# A minibinder against a luciferase-like protein

The target is a luciferase-like domain-containing protein from unclassified Candidatus Rokubacteria, possibly just one domain of it.

Target sequence: MHVHPFNSPKYLREYVQPAVNDGLRASGRKREDLTYVTSTFVVVGDTEQELAQNRQAVKQQIAFYASTRTYEPVLAAHGWQDLTPALHRKSIEGDWTGMANVITDEMVDTFAVTGTYETIGRKIQERYGGLLDRTSLYQPYQPGLDDPRLPRLIKEFNG

Starting binder: SRARKKLEEYLEEARALYRFFKEKGMEDEAEIAEHLIRIVKNVLKGSEKSSFSPNDEEDLEKFAQFTRNILADFYSDAYEFLKSQ

Structure prediction before any mutation:
Amino acid sequence: MHVHPFNSPKYLREYVQPAVNDGLRASGRKREDLTYVTSTFVVVGDTEQELAQNRQAVKQQIAFYASTRTYEPVLAAHGWQDLTPALHRKSIEGDWTGMANVITDEMVDTFAVTGTYETIGRKIQERYGGLLDRTSLYQPYQPGLDDPRLPRLIKEFNG
Amino acid sequence: SRARKKLEEYLEEARALYRFFKEKGMEDEAEIAEHLIRIVKNVLKGSEKSSFSPNDEEDLEKFAQFTRNILADFYSDAYEFLKSQ
Repeated sequence: MHVHPFNSPKYLREYVQPAVNDGLRASGRKREDLTYVTSTFVVVGDTEQELAQNRQAVKQQIAFYASTRTYEPVLAAHGWQDLTPALHRKSIEGDWTGMANVITDEMVDTFAVTGTYETIGRKIQERYGGLLDRTSLYQPYQPGLDDPRLPRLIKEFNG
Repeated sequence: SRARKKLEEYLEEARALYRFFKEKGMEDEAEIAEHLIRIVKNVLKGSEKSSFSPNDEEDLEKFAQFTRNILADFYSDAYEFLKSQ
């Protein structure tokens, strides 16, 4: 079972797990017959500038997916579903920067895990431990941030 | 501009992914790809203004990178579909 990187623990508990459990009952299968795997958005940096740049990139990713009917339920899990029509209008207008500006820091903290290269793995485990069988990192690539620490972190964390 | 050339190439990739998703019955992914296609087209249209500055080129380059990141998600969706067949 693969879950898109745009999620939150609340969305997983309240929307994904109930739907999967209903499907398991209908088919006669058990929870242990499934493996939950997801990526999670991360904002990783050892400096304020790295964190700020990566935070902005994650805002753009969140805004894009949140502007669609397919992913509106992720916002709805947090009562933010009214943002989807506003984001959709901006997307139609080609206002990609304005889309990112709709995404608050609270939303980034909700939909992504923020930390340093040293701490991010622990923070992901703290947020998603017990909820998912496997979690991998997803951070949008940014020009000029070609840091060998990120590929190493991803390899160590994702297996 | 360099960013515009990248975006035109990315637009063609998005169209190919859209066709793949439609052909495979991946309707949710097709909707997302169509959404990206629309945004890219509108940004490209807006970038044709005669007052294009170095800051506009930098912003367009950032949009190109954003578009590339979304395409990576689409390629991942396609790969997972093919792996599951």

Every structure and binding outcome here is a computer prediction, not a measurement.

## 1. N42D, N69W, D73L

In the binder's second helix, Asn42 hydrogen-bonds to the backbone of target Ile92. In its third, Asn69 bonds to the target's Tyr141 backbone, and Asp73 to Tyr65 and Tyr138. The variant ranks lower than the starting design, which remains the incumbent. Asp42 loses steady contact, Trp69 meets target Gln61, and Leu73 meets Pro5 and Tyr65. The new packing probably fails to repay the lost hydrogen bonds.

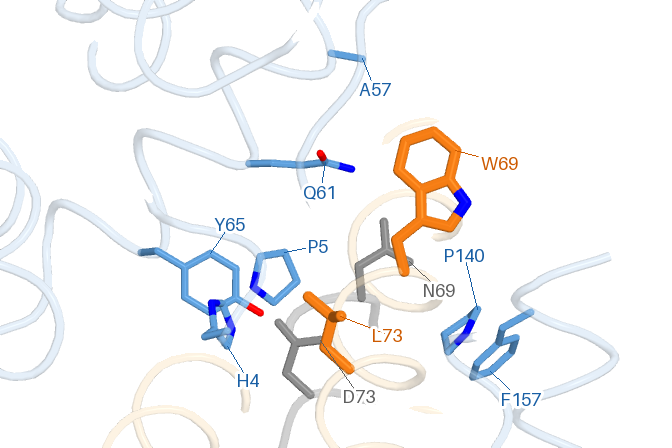
N69W and D73L near target Pro5, Gln61 and Tyr65, with old side chains gray, new ones orange and target residues blue. These views use one predicted model apiece and draw its polar contacts as dashes; the discussion ignores those that don't recur across predictions.

## 2. E31L, L36E, Q65E

In helix 2, Glu31 hydrogen-bonds to target Thr70 and Leu36 lies against Phe64; in helix 3, Gln65 touches target Tyr141 and Pro143. These mutations are predicted to diminish binding sharply, and no reliable bound arrangement emerges. Placing a charge against Phe64 is one plausible cause.

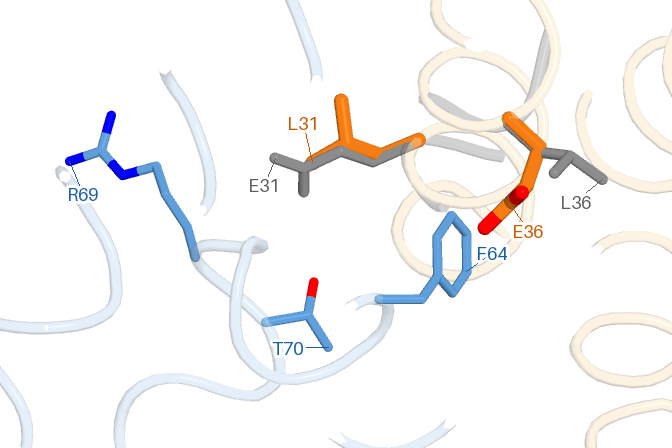
L36E and E31L, laid onto the earlier pose, near target Phe64, Arg69 and Thr70.

## 3. E48K

Glu48, in a binder loop, has no lasting target contact. Reversing its charge leaves the ranking about level. Lys48 is equally unengaged, and although the binder shifts and neighboring loop residues reach target Glu93 and Asp95, the mutation is not kept.

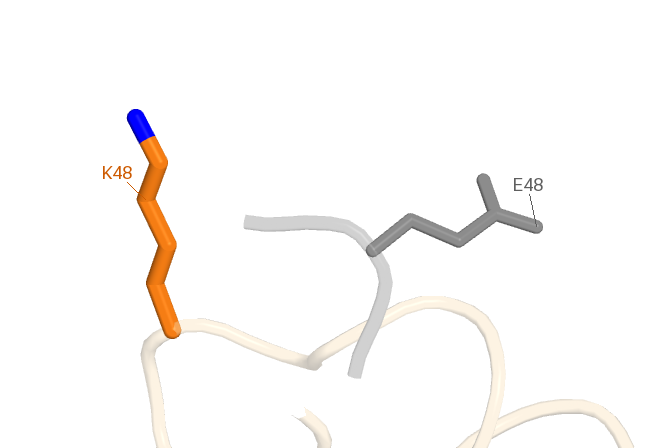
E48K, with the old binder laid onto the new pose and no target residue nearby.

## 4. E31M, Q65P, E80N

Binder Glu31 bonds to target Thr70, Gln65 bonds to the Tyr141 backbone, and Glu80, late in helix 3, grazes His2. This variant comes out far behind in the prediction. Met31 and Pro65 only brush their former partners, and Asn80 loses touch. Proline, lacking a backbone NH, may also disrupt helix 3.

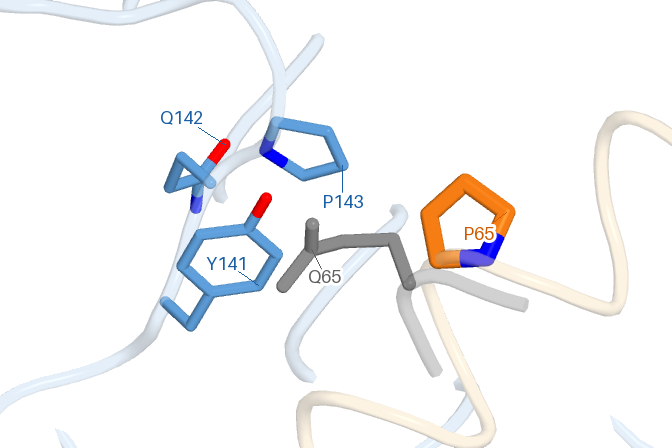
Q65P beside target Tyr141, Gln142 and Pro143.

## 5. I32S

Ile32 of helix 2 nestles among the target's Phe64, Tyr65, Thr68 and Tyr71. With serine there, predicted binding is essentially unchanged, and the incumbent stays. Ser32 retains only Phe64, but the binder repositions to touch target Ile154 and Asn158, perhaps compensating.

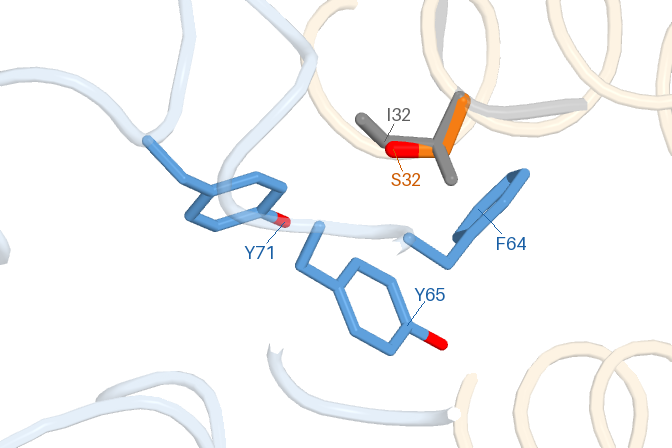
I32S near target Phe64, Tyr65 and Tyr71, with the old binder laid onto the new pose.

## 6. I39F

Ile39, also in helix 2, rests on target Phe64 and Ser91. The variant ranks higher and becomes the incumbent. Phe39 keeps both partners and reaches Trp96 and Met99, while binder Val43 also gains contact with Trp96. The larger aromatic ring appears to fill hydrophobic space that isoleucine leaves open.

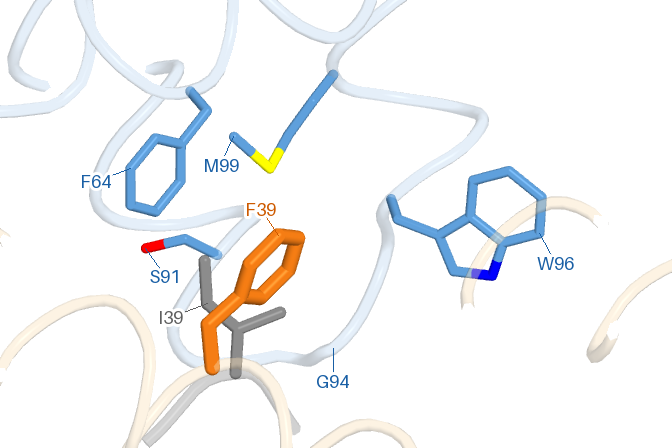
I39F among target Phe64, Ser91, Trp96 and Met99.

## 7. V43I, D59T, Q65M

Val43 of helix 2 sits against target Gly94 and Trp96; in helix 3, Asp59 skims Trp96 and Gln65 touches Pro143. The combination ranks worse than the incumbent. None of the new side chains holds a steady contact, and the shifted binder loses the packing of Phe39 against target Phe64 and Ser91, which may explain the setback.

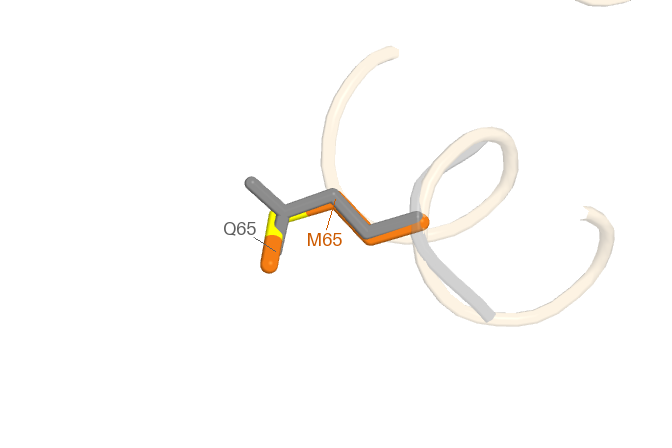
Q65M, with the old binder laid onto the new pose and no target residue nearby.

## 8. D77S

Asp77 in helix 3 makes no persistent contact with the target. The variant comes out roughly even and is not retained. Serine makes none either, so the charge here seems unimportant.

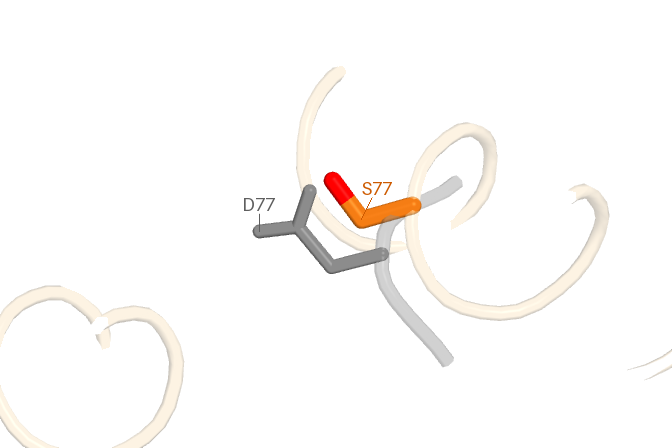
D77S, with no target residue close enough to show.

## 9. E80Y

In the incumbent, Glu80 leans on His2 in a target strand. Tyrosine makes little difference to the ranking and is set aside. Its ring meets the same histidine, apparently offering no advantage alone.

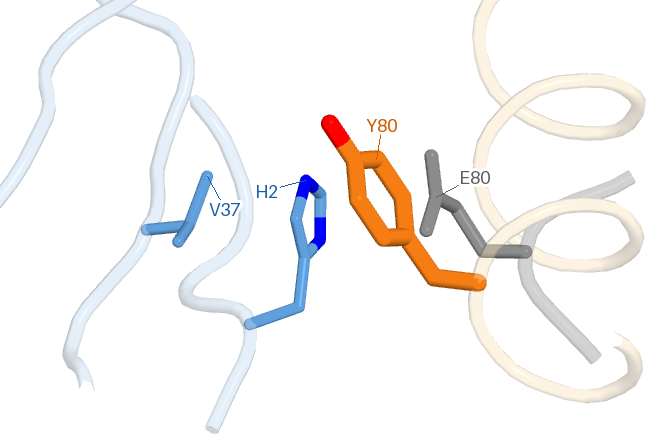
E80Y near target His2 and Val37.

## 10. I32A, V43A, F63L

Binder Ile32 contacts the target patch around Phe64 and Tyr65, while Val43 and helix 3's Phe63 both touch Trp96. Predicted binding falls steeply. Leu63 still reaches Trp96, but the alanines hardly meet the target, and Phe39 leaves Phe64 as the binder shifts. Since serine is tolerated at position 32, the likelier cause lies in the other mutations or the combined loss of hydrophobic bulk.

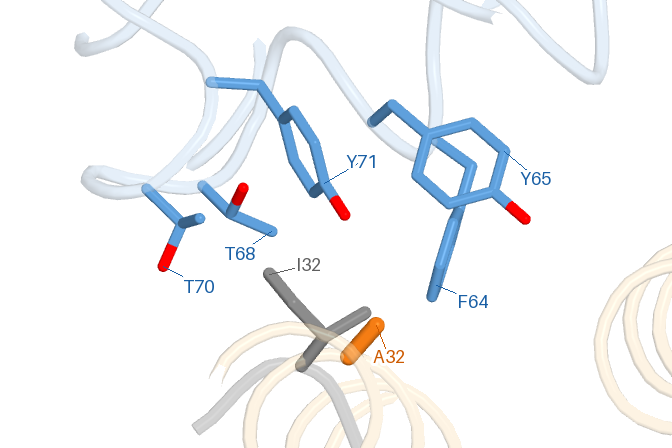
I32A near target Phe64, Tyr65, Thr68 and Tyr71.

## 11. N69Y

Binder Asn69 lies against target Pro140 and Tyr141, hydrogen-bonding to Tyr138 and the Tyr141 backbone. The variant ranks about the same, leaving the incumbent in place. Tyr69 spreads across target Gln139, Pro140 and Tyr141, and neighboring binder residues form new hydrogen bonds, plausibly offsetting those lost.

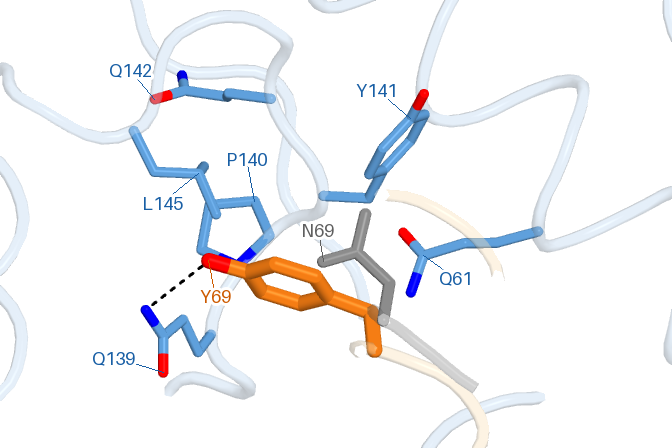
N69Y alongside target Gln139, Pro140 and Tyr141.

## 12. D28E, E31K, D59V

In helix 2, Asp28 touches target Thr70, while Glu31 bonds to Thr70 and forms a salt bridge with Arg69. Binder Asp59 grazes Trp96. The variant comes out behind in the prediction. Glu28 gains a hydrogen bond to Thr70 and Val59 packs against Trp96, but Lys31 disengages. Bringing a positive charge near the target's arginine probably outweighs those gains.

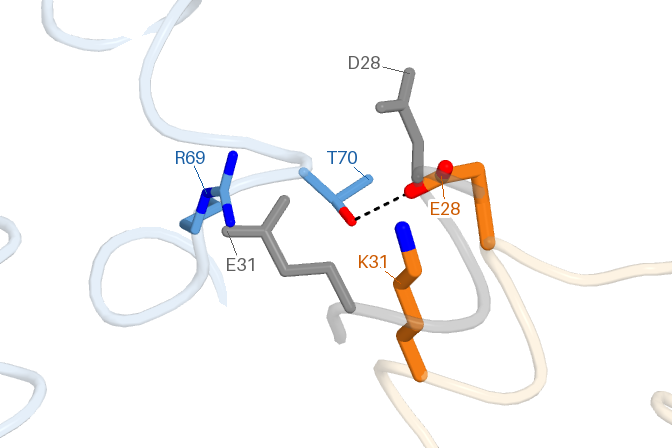
E31K and D28E near target Arg69 and Thr70.

## 13. H35N, D59Y, D73Y

His35 in helix 2 covers target Phe64 and Thr68 and bonds to Ser67 and Ser91. Binder Asp59 brushes Trp96, and Asp73 bonds to Tyr65 and Tyr138. The ranking barely moves, and the incumbent stands. In a shifted pose, Asn35 keeps only the packing, Tyr59 engages target Trp96 and Thr97, and Tyr73 meets Pro5, Phe41 and Tyr138. Added aromatic contact may balance the missing hydrogen bonds.

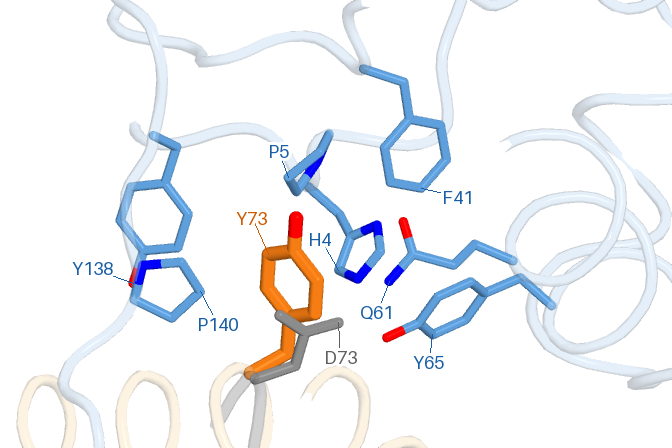
D73Y near target Pro5, Phe41 and Tyr138, with the old binder laid onto the new pose.

## 14. R68M

Arg68 in helix 3 only skims target Tyr141. Methionine neither boosts nor diminishes predicted binding appreciably, and is not adopted. Met68 settles against Tyr141 as binder Asn69 stops packing there, seemingly an even exchange.

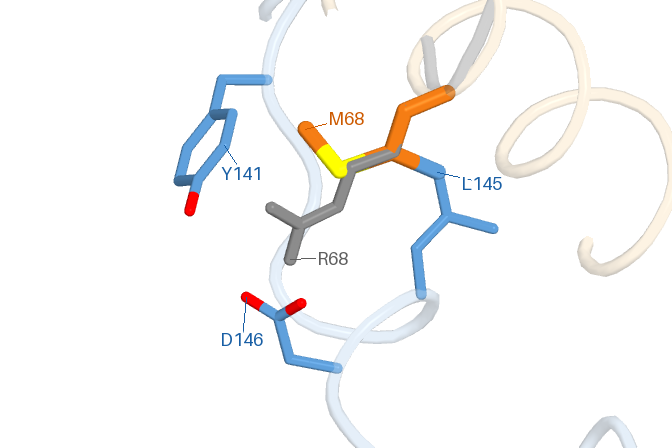
R68M near target Tyr141, with the old binder laid onto the new pose.

## 15. V43A, F63S, F66W

Binder Val43 and Phe63 press on target Trp96, and Phe66 in helix 3 covers Gln60, Gln61 and Phe64. This variant ranks much lower. Ala43 loses contact, Ser63 scarcely reaches Trp96, and binder Lys62 leaves it too. Trp66 touches Gln60 and Trp96 but gives up Phe64. As in variant 10, shrinking positions 43 and 63 together probably weakens the hydrophobic core of the interface.

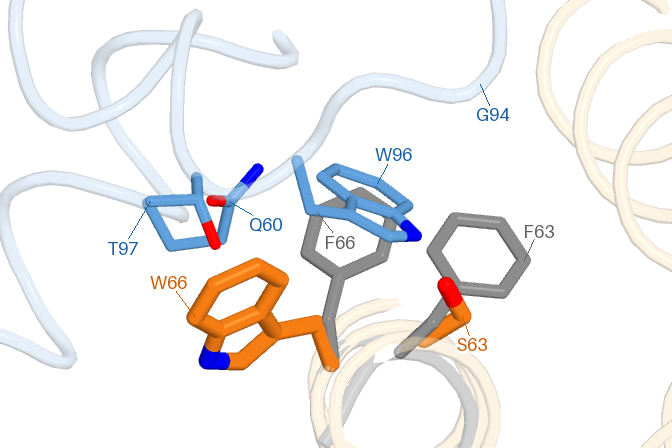
F66W and F63S near target Gln60 and Trp96, with the old binder laid onto the new pose.

## 16. S53N, D77S, E80Y

The binder's loop residue Ser53 and helical Asp77 lack steady target contacts, while Glu80 touches His2. The variant comes out ahead in the prediction, and all three mutations are kept. Asn53 and Ser77 remain unengaged, and Tyr80 meets His2. The pose shifts, however, so that binder Lys49 forms a salt bridge with target Glu93 and Ser50 bonds to Asp95.

D77S and E80Y are each neutral alone, suggesting a role for S53N or for the combination. Similar loop contacts bring no gain in variant 3, so contacts do not fully explain this result.

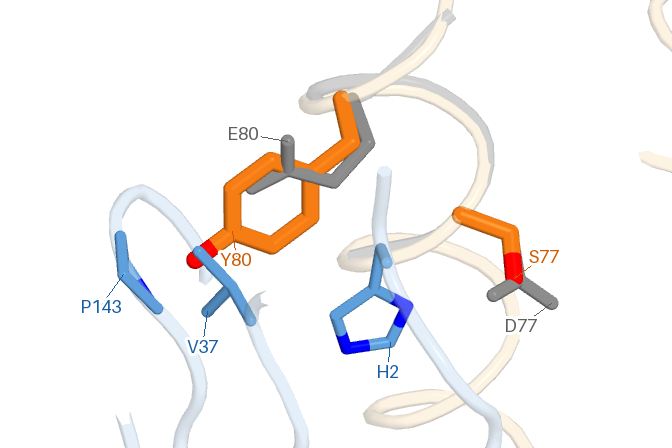
E80Y and D77S near target His2, Val37 and Pro143, with the old binder laid onto the new pose.

## What the target asks of a binder

The best design carries I39F, S53N, D77S and E80Y. It ranks far higher than the starting design, with a confidently predicted interface.

Final binder: SRARKKLEEYLEEARALYRFFKEKGMEDEAEIAEHLIRFVKNVLKGSEKSSFNPNDEEDLEKFAQFTRNILADFYSSAYYFLKSQ

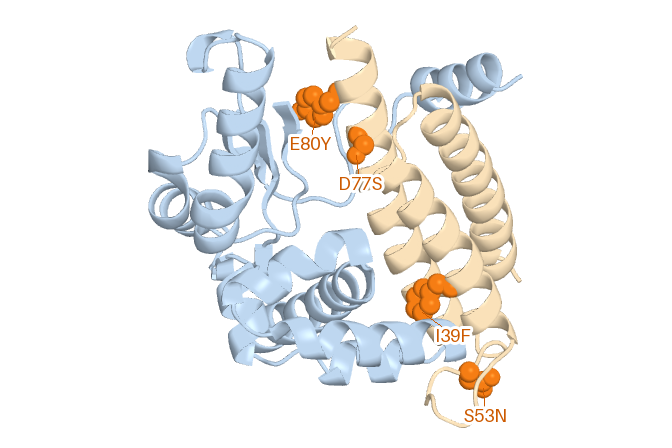
The final complex, with the target pale blue, the binder pale orange and side chains that differ from the start as orange spheres.

The predictions favor hydrophobic coverage of the target's Phe64 and Trp96. An aromatic ring at binder position 39, bridging both, is the only single mutation to improve the ranking. Leu36, Val43, Phe63 and Phe66 surround it and appear worth keeping, though that evidence comes from combined mutations. Ile32 adds packing but tolerates serine.

Around this core, the favored design is polar: binder His35 bonds to target Ser67 and Ser91, Asn42 to the Ile92 backbone and Asp73 to Tyr65, while loop residues 49 to 51 engage Glu93, Asp95 and Thr97. Tyrosine at binder position 69, or at 73 alongside other changes, is tolerated without gain.

The lower-ranking combinations suggest avoiding a charge at binder position 36, proline at 65, loss of the acidic side chain at 31, and smaller residues at 43 and 63 together.